Substitutions in a nanobody directed at a bacterial carrier domain

The target is a carrier domain-containing protein from Rhodobacterales.

Target sequence: MKSVRSVVIDALDSTIGIRSNPVFFDALTEGRDIELVALEVDSLTRFETLMQIEEALDIEIDDDEMMAQETLDGLIRYVEALAGRTAEVDA

Starting nanobody, numbered sequentially along the chain: QVQLVESGGGLVQAGDSLRLACAASGITSSIKAVGWFRQAPGKEREYIARITIRRDRTYYADSVKGRYTISRDNAKNTAYLQMNSLKPEDTANYYCAAFVKYVGSSPPRYQFYWGQGTQVTVSS

Predicted complex (target, then binder):
């Protein structure tokens, strides 16, 4: 079962290629946080990312609350709260 | 495949109402949400509303909240945008978009389909 973190990063990878950008690849690999403003996503890309997360997790995301998150870790925590679980991925 | 056709645009005066329609055809059972966007001349496309097919959950951008209402009719595969109290700044080309999830592969595939747009012009 995929973790919330994996789902969120997969959606961003699908929409903006976050894993193939060297600036963000190192942060993701090291588990460092990322400011969402640095991703420079527009409203269309944000809508697509939101929908992919909702469909993968079968949850309902409030667009305004998603847009209010300032960092990747903040977004992940918000999505975890919606999914009703303190998500840990079994290895 | 999904095709979308917008209709209902036109020229109106400030304070008027319009109702846009977004008719979907093709493999419409794959549609998970319909969104409305608009683009004014010289500006970026603005995301203004969406409705999910599951539970009819809605979203509105602050610029239109309280004035616009999104809805849908499953039997007609059509989503609607009711626009009230229109202002000149609402002048734009309005697009609908459908978010589609294709199951049957692992992982599932996602795709957007866009209509060609319908022009709304609000004169003062």
């Amino acid at each position: 079962m995929k973790s919330v973190r994996s789902v969120v990063i997969d959606a961003l990878d699908s929409t903006i290629g976050i894993r193939s950008n060297p600036v963000f690849f190192d942060a993701l690999t090291e588990g460092r946080d990322i400011e969402l403003v640095a991703l420079e996503v527009d409203s269309l890309t944000r809508f697509e990312t939101l929908m992919q997360i909702e469909e993968a997790l079968d949850i309902e995301i409030d667009d305004d609350e998603m847009m209010a998150q300032e960092t990747l870790d903040g977004l992940i925590r918000y999505v975890e709260a919606l999914a009703g679980r303190t998500a840990e991925v079994d290895a | 495949q999904v095709q979308l056709v917008e209709s209902g645009g036109g020229l109106v005066q400030a304070g008027d109402s319009l109702r846009l329609a977004c008719a979907a055809s093709g493999i419409t059972s794959s549609i998970k949400a319909v969104g409305w966007f608009r683009q004014a001349p010289g500006k970026e496309r603005e995301y203004i509303a969406r409705i999910t097919i599951r539970r009819d959950r809605t979203y509105y951008a602050d610029s239109v909240k309280g004035r616009y209402t999104i809805s849908r009719d499953n039997a007609k595969n059509t989503a609607y945008l009711q626009m009230n109290s229109l202002k000149p700044e609402d002048t734009a080309n309005y697009y609908c978009a459908a978010f589609v999830k294709y199951v049957g592969s692992s992982p599932p595939r996602y795709q957007f389909y866009w209509g060609q747009g319908t022009q709304v012009t609000v004169s003062s």

All structures and binding effects described here come from computation, not from measurement.

In the first trial, the binder bearing A33D+Y59T+F112V is predicted to engage the target less tightly than the starting design does. Originally, A33 in CDR1 rests against the target's M51, Y59 in CDR2 against its D63, and F112 in CDR3 against its F47 and E48. The variant has no reliable pose, so its contacts are unknown. A charge beside methionine and smaller side chains at the other sites are all plausible liabilities. The starting sequence remains the working design.

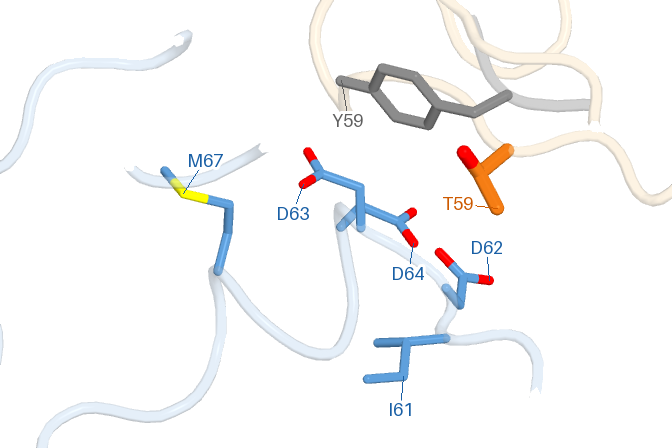
Y59T is shown near target D62, D63 and D64, with the old side chain in gray, the new one in orange and target residues in blue. Dashes in these pictures mark polar contacts in a single prediction; the text counts only contacts that most of the models share.

In the second trial, R50W+R54Y+F112M renders the binder less potent at binding the target, as modelled. R50 in CDR2 has a double role: it lies along the target's F47 and M51 while forming salt bridges with E54 and D63 and a hydrogen bond to the I61 backbone. The binder's R54 pairs with target D58. Aromatic replacements cannot form these ion pairs, and methionine removes the ring at 112, but without a dependable pose the causes remain conjectural. The set is discarded.

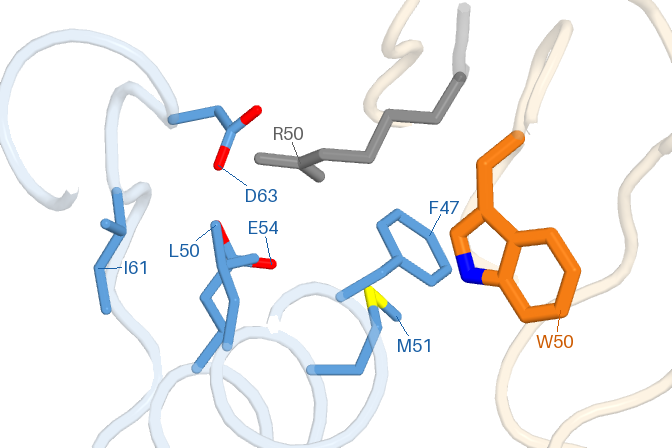
R50W is shown with target F47, M51, E54 and D63.

Owing to A33Q+R50W+R57Y, the complex of the third trial is predicted to weaken. Besides replacing R50, this set lengthens the small side chain facing target M51 and removes the CDR2 arginine at 57, which lies against target E60 and pairs with its charge. The variant cannot be placed with confidence. Crowding and loss of charge complementarity are both possible, and the working design is unchanged.

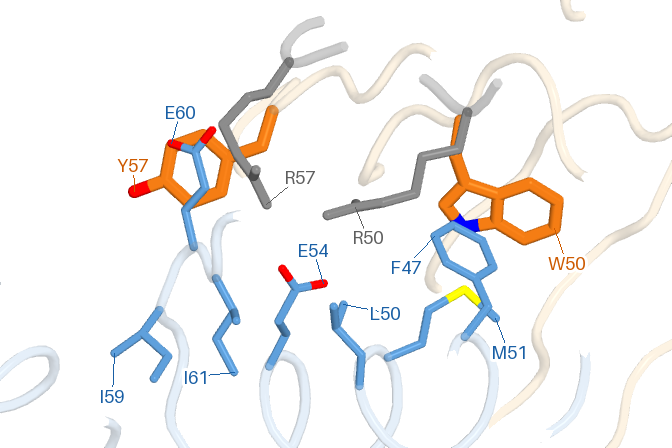
R50W and R57Y are shown with target F47, M51, E54 and E60.

The fourth trial examines R50W+K101R+Y110R. Predicted binding is greatly diminished by it. In the working design, the CDR3 residues K101 and Y110 both touch target E55, and Y110 also covers Q52. Arginines might seem suited to a glutamate, but no trustworthy pose emerges, and the set is dropped. R50W has now appeared in three unfavorable sets, which casts suspicion on it without isolating its effect.

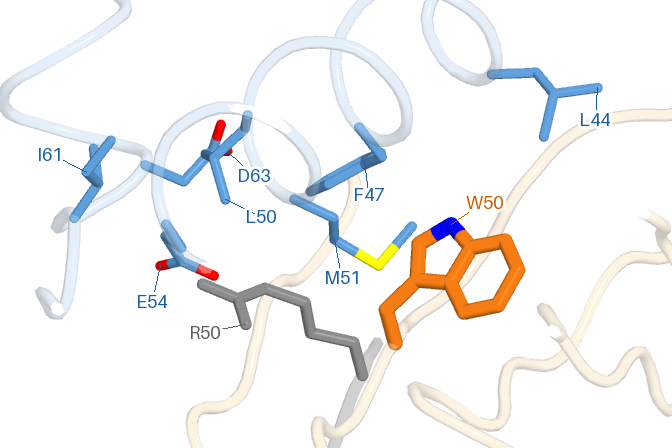
R50W is shown among target L44, F47, M51, E54 and D63.

In the fifth trial, adding R54Y to the binder should make binding weaker. R54 forms a salt bridge with D58 in a target loop, and tyrosine offers only a neutral hydroxyl in its place. The variant's pose is uncertain, but the substitution stands alone, so the loss can be assigned to this position and probably to the missing ion pair. R54 is retained.

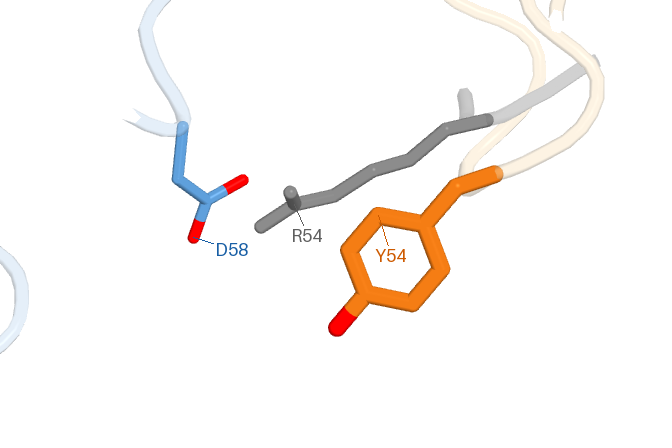
R54Y is shown beside target D58.

The sixth trial sets K32R+T52R+F112L against the working design, and the variant is predicted to bind more strongly. In CDR2, T52 only grazes target E54, whereas R52 lies along it, forms a salt bridge with it and donates a hydrogen bond to the target's I61 backbone. L112 keeps the contacts of phenylalanine with target F47 and E48 and adds L44, while the binder's F99 gains contact with F47. R32 in CDR1 rests on target E55 as lysine did. The longer reach of R52 and a closer nonpolar fit are likely contributors, though their shares cannot be separated. All three substitutions enter the working design.

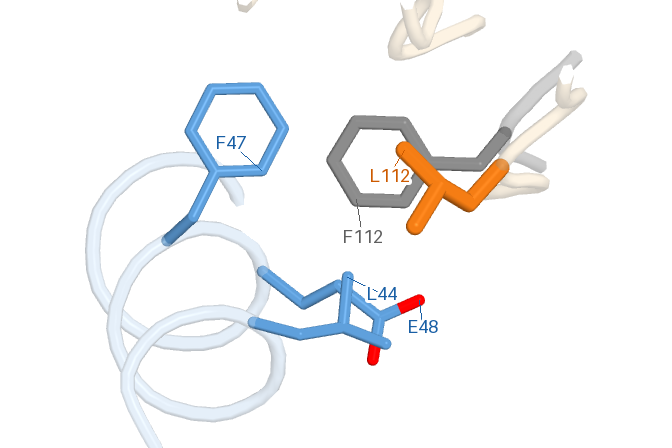
F112L is shown against target L44, F47 and E48.

In the seventh trial, the binder bearing R32Y+R52Y+Y59W is expected to engage the target less tightly than the working design does. Y32 touches target M51 as well as E55, but Y52 has only a hydrogen bond to E54 in place of the arginine's salt bridge and backbone bond. W59 leaves target D63 and merely brushes F47. The pose shifts: the binder's R55 and R57 find new polar partners, while its A33 loses M51 and both R50 and framework Y47 lose their bonds to D63. The new contacts apparently do not compensate, and the set is rejected.

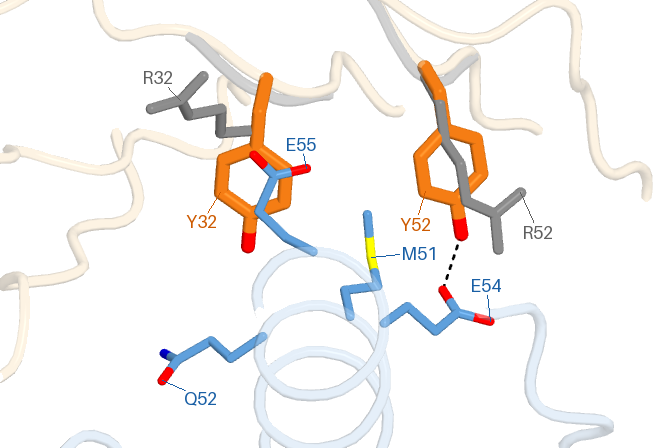
R52Y and R32Y are shown near target M51, E54 and E55, with the old binder laid onto the new pose.

In the eighth trial, Y110V renders the binder much less potent at binding the target, according to the prediction. The tyrosine spans target Q52 and E55, whereas the short valine touches M51 instead. Losses spread beyond the site, as the binder's R32, A33 and framework F37 part from E55, M51 and F47, respectively. This suggests that the large ring helps seat the whole binder on the target helix. Y110 stays.

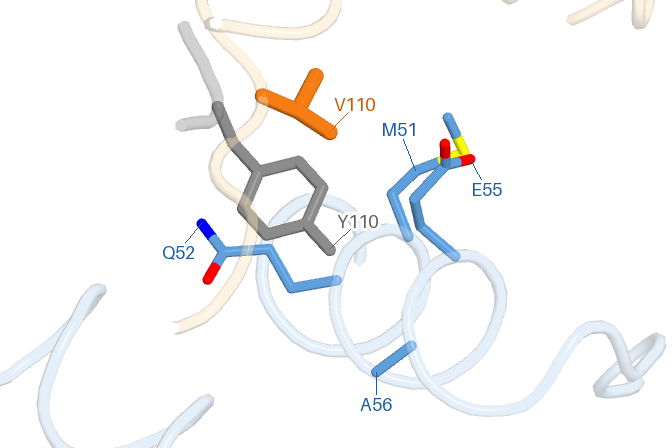
Y110V is shown with target M51, Q52 and E55.

Owing to R57N+F99Y+L112I, the modelled complex of the ninth trial weakens sharply. In the working design, F99 in CDR3 sits against target F47, M51 and Q52, L112 covers L44, F47 and E48, and R57 pairs with E60. No credible pose is available for the variant. An added hydroxyl at 99 and branching close to the backbone at 112 could disturb a snug nonpolar fit, and asparagine removes a charge. None of the three is kept.

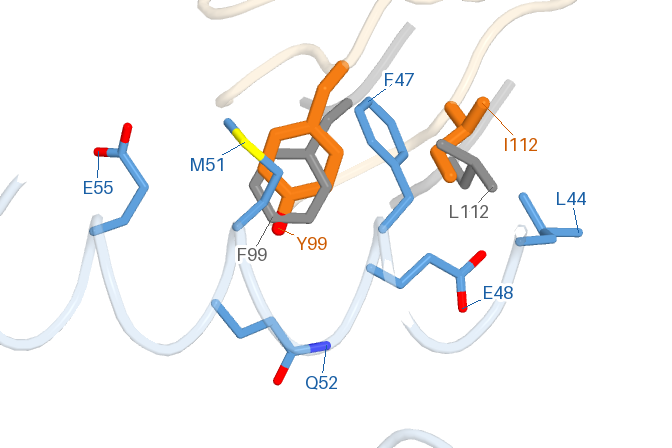
F99Y and L112I are shown with target L44, F47, E48, M51 and Q52.

The tenth trial concerns A33G+R50Y+Y59V, which diminishes computed binding. Y50 preserves contact with target F47 and M51 but cannot keep the salt bridges to E54 and D63. G33 no longer reaches M51, and V59 scarcely meets D63. The binder's R57 picks up E54 and the I61 backbone, but R52 loses its salt bridge to E54, Y47 its hydrogen bond to D63, and F99 its contact with F47. A ring at 50 thus seems to reproduce only the nonpolar part of the arginine's role, although the other substitutions may share in the loss. The working design stands.

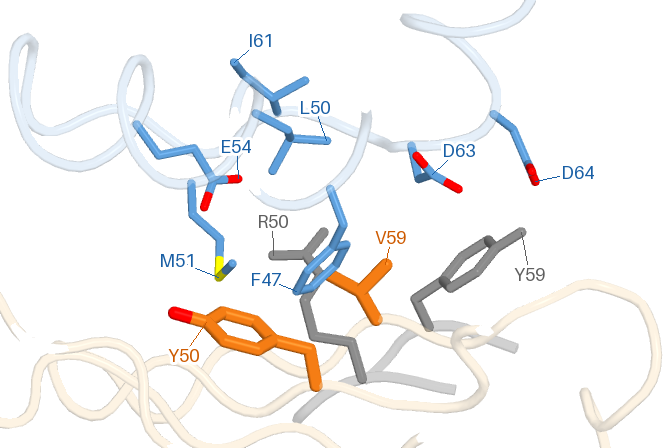
R50Y and Y59V are shown with target F47, M51, E54 and D63.

In the eleventh trial, adding R55H to the binder should make binding essentially no different. This CDR2 position exchanges a salt bridge with target E60 for a hydrogen bond to the same residue. A full positive charge therefore appears unnecessary here. With no clear gain, R55 remains for the next trial.

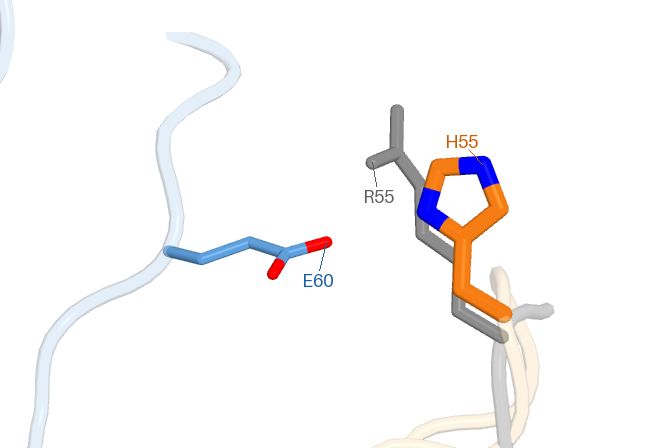
R55H is shown beside target E60.

The twelfth trial compares R52I+F99Y+L112S with the working design and predicts far weaker binding. Isoleucine cannot form the bonds that R52 makes with target E54 and the I61 backbone. The other substitutions introduce hydroxyls where F99 and L112 cover target L44, F47 and M51, and serine also gives up much of the leucine's bulk. These explanations are tentative because the pose is unresolved. The set is not adopted.

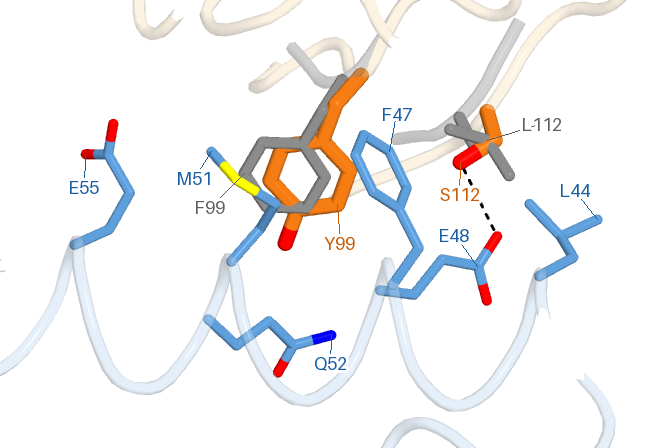
F99Y and L112S are shown with target L44, F47, E48 and M51.

In the thirteenth trial, the binder bearing A33K+R50L+F99W is predicted to engage the target far less tightly than the working design does. All three original residues touch target M51. Lysine and tryptophan add bulk around it, while leucine gives up the salt bridges of R50 with E54 and D63. Overcrowding and lost ion pairs are reasonable guesses, but no pose is secure enough to test them. The original residues are kept.

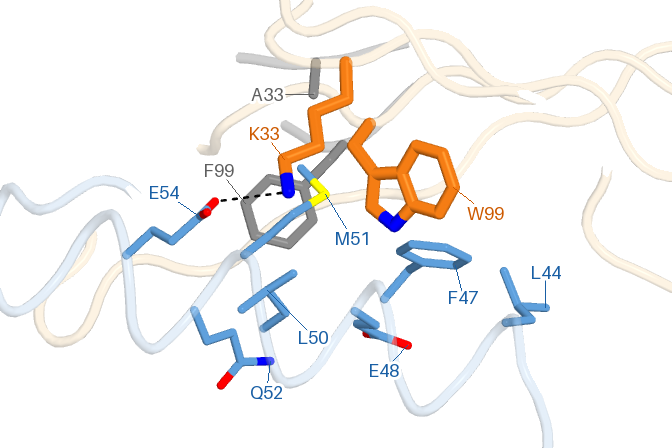
F99W and A33K are shown around target F47, M51 and Q52.

In the fourteenth trial, L112K renders the modelled binder far less potent at binding the target. The lysine forms a salt bridge with target E48 and still touches L44, but it loses F47. The binder's A33, F99 and P108 gain contacts, while its R32 loses E55, F37 loses F47 and R50 loses M51. Even on an acidic target, a new ion pair appears to be a poor exchange for nonpolar cover of F47. L112 is retained.

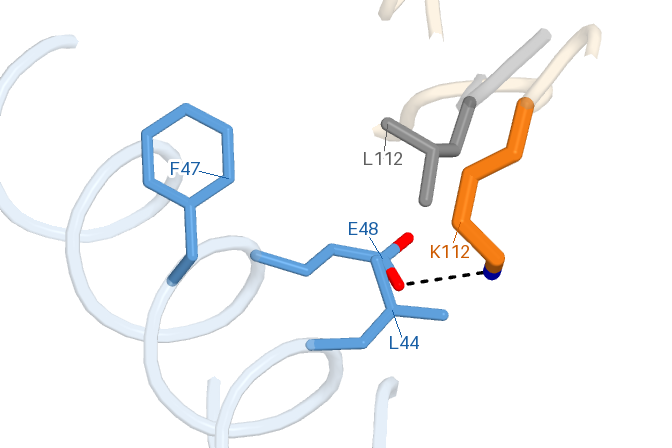
L112K is shown with target L44, F47 and E48.

Owing to T58A, the complex of the fifteenth trial is predicted to strengthen. Neither threonine nor alanine at this CDR2 position makes lasting contact with the target, so the effect is presumably indirect. The binder's R52 gains contact and a salt bridge with target E60, and R57 moves off E60 to pair with target D62. The binder's own D62 is no longer close to the like-charged target D64, although R50 gives up its salt bridge to E54. A small adjustment of the loop may arrange the charges more favorably overall. T58A joins the working design.

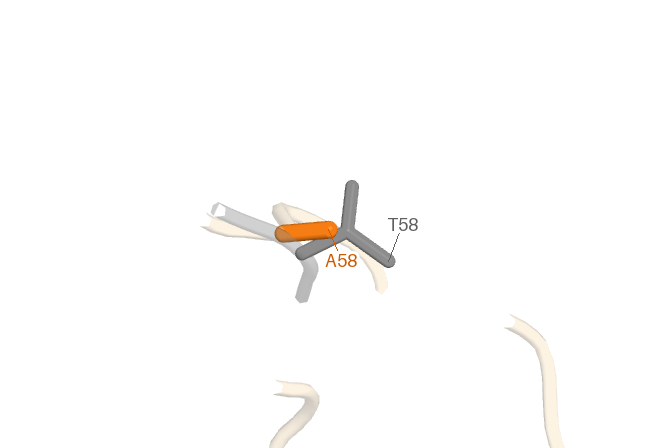
T58A is shown with no target residue close enough to be drawn.

The sixteenth trial examines R55N+R57S+S106G. Predicted binding is enhanced by it. N55 replaces salt bridges to target D58 and E60 with a hydrogen bond to E60, and S57 abandons the salt bridge to D62 and only skims E60. Position 106 in CDR3 has no persistent target contact before or after. The contacts do not explain the gain, though less crowding of positive charge in CDR2 is one possibility. All three substitutions are carried forward.

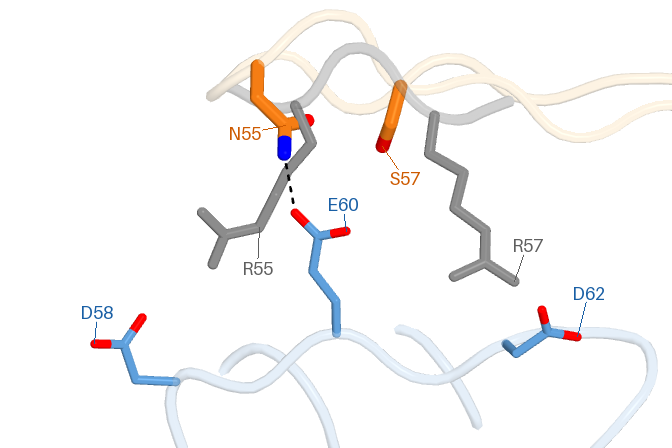
R55N and R57S are shown near target D58, E60 and D62.

The best design overall carries K32R+T52R+R55N+R57S+T58A+S106G+F112L. It is predicted to bind far more strongly than the starting nanobody, and its interface is modelled with confidence.

Final sequence: QVQLVESGGGLVQAGDSLRLACAASGITSSIRAVGWFRQAPGKEREYIARIRIRNDSAYYADSVKGRYTISRDNAKNTAYLQMNSLKPEDTANYYCAAFVKYVGSGPPRYQLYWGQGTQVTVSS

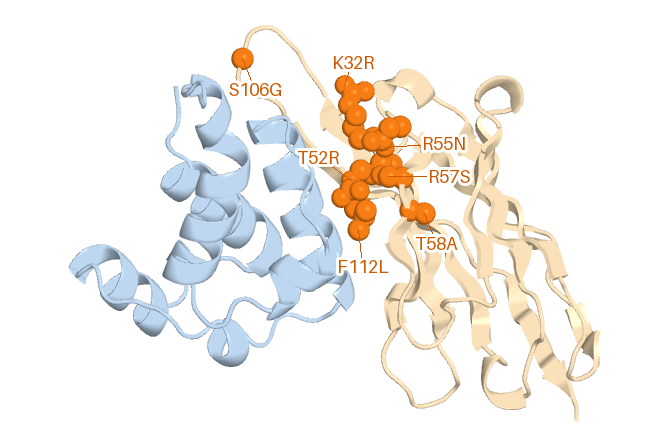
The final complex is shown with the target in pale blue, the binder in pale orange and the side chains that differ from the start as orange spheres.

The predictions favor a binder that covers the target's helical L44, F47 and M51 with well-fitted nonpolar side chains. These come from A33, F99 and L112, together with framework F37, Y47 and W114. They also favor a large ring at 110, across target Q52 and E55. Around this patch, the acidic surface is best met by selected positive charges: binder R32 and K101 at E55, R50 at D63, R52 at E54 and E60, and R54 at D58. The binder's Y47 and Y59 also meet D63. Small neutral polar residues serve at 55 and 57, and alanine is preferred to threonine at 58.

The clearest things to avoid, each predicted to weaken binding on its own, are lysine at 112, valine at 110 and tyrosine at 54. Replacing A33, R50, R52, Y59 or F99 is also disfavored, although that evidence comes only from combined substitutions. On this target, the predictions reward charge where it complements the nonpolar fit, and more salt bridges do not by themselves make a better design.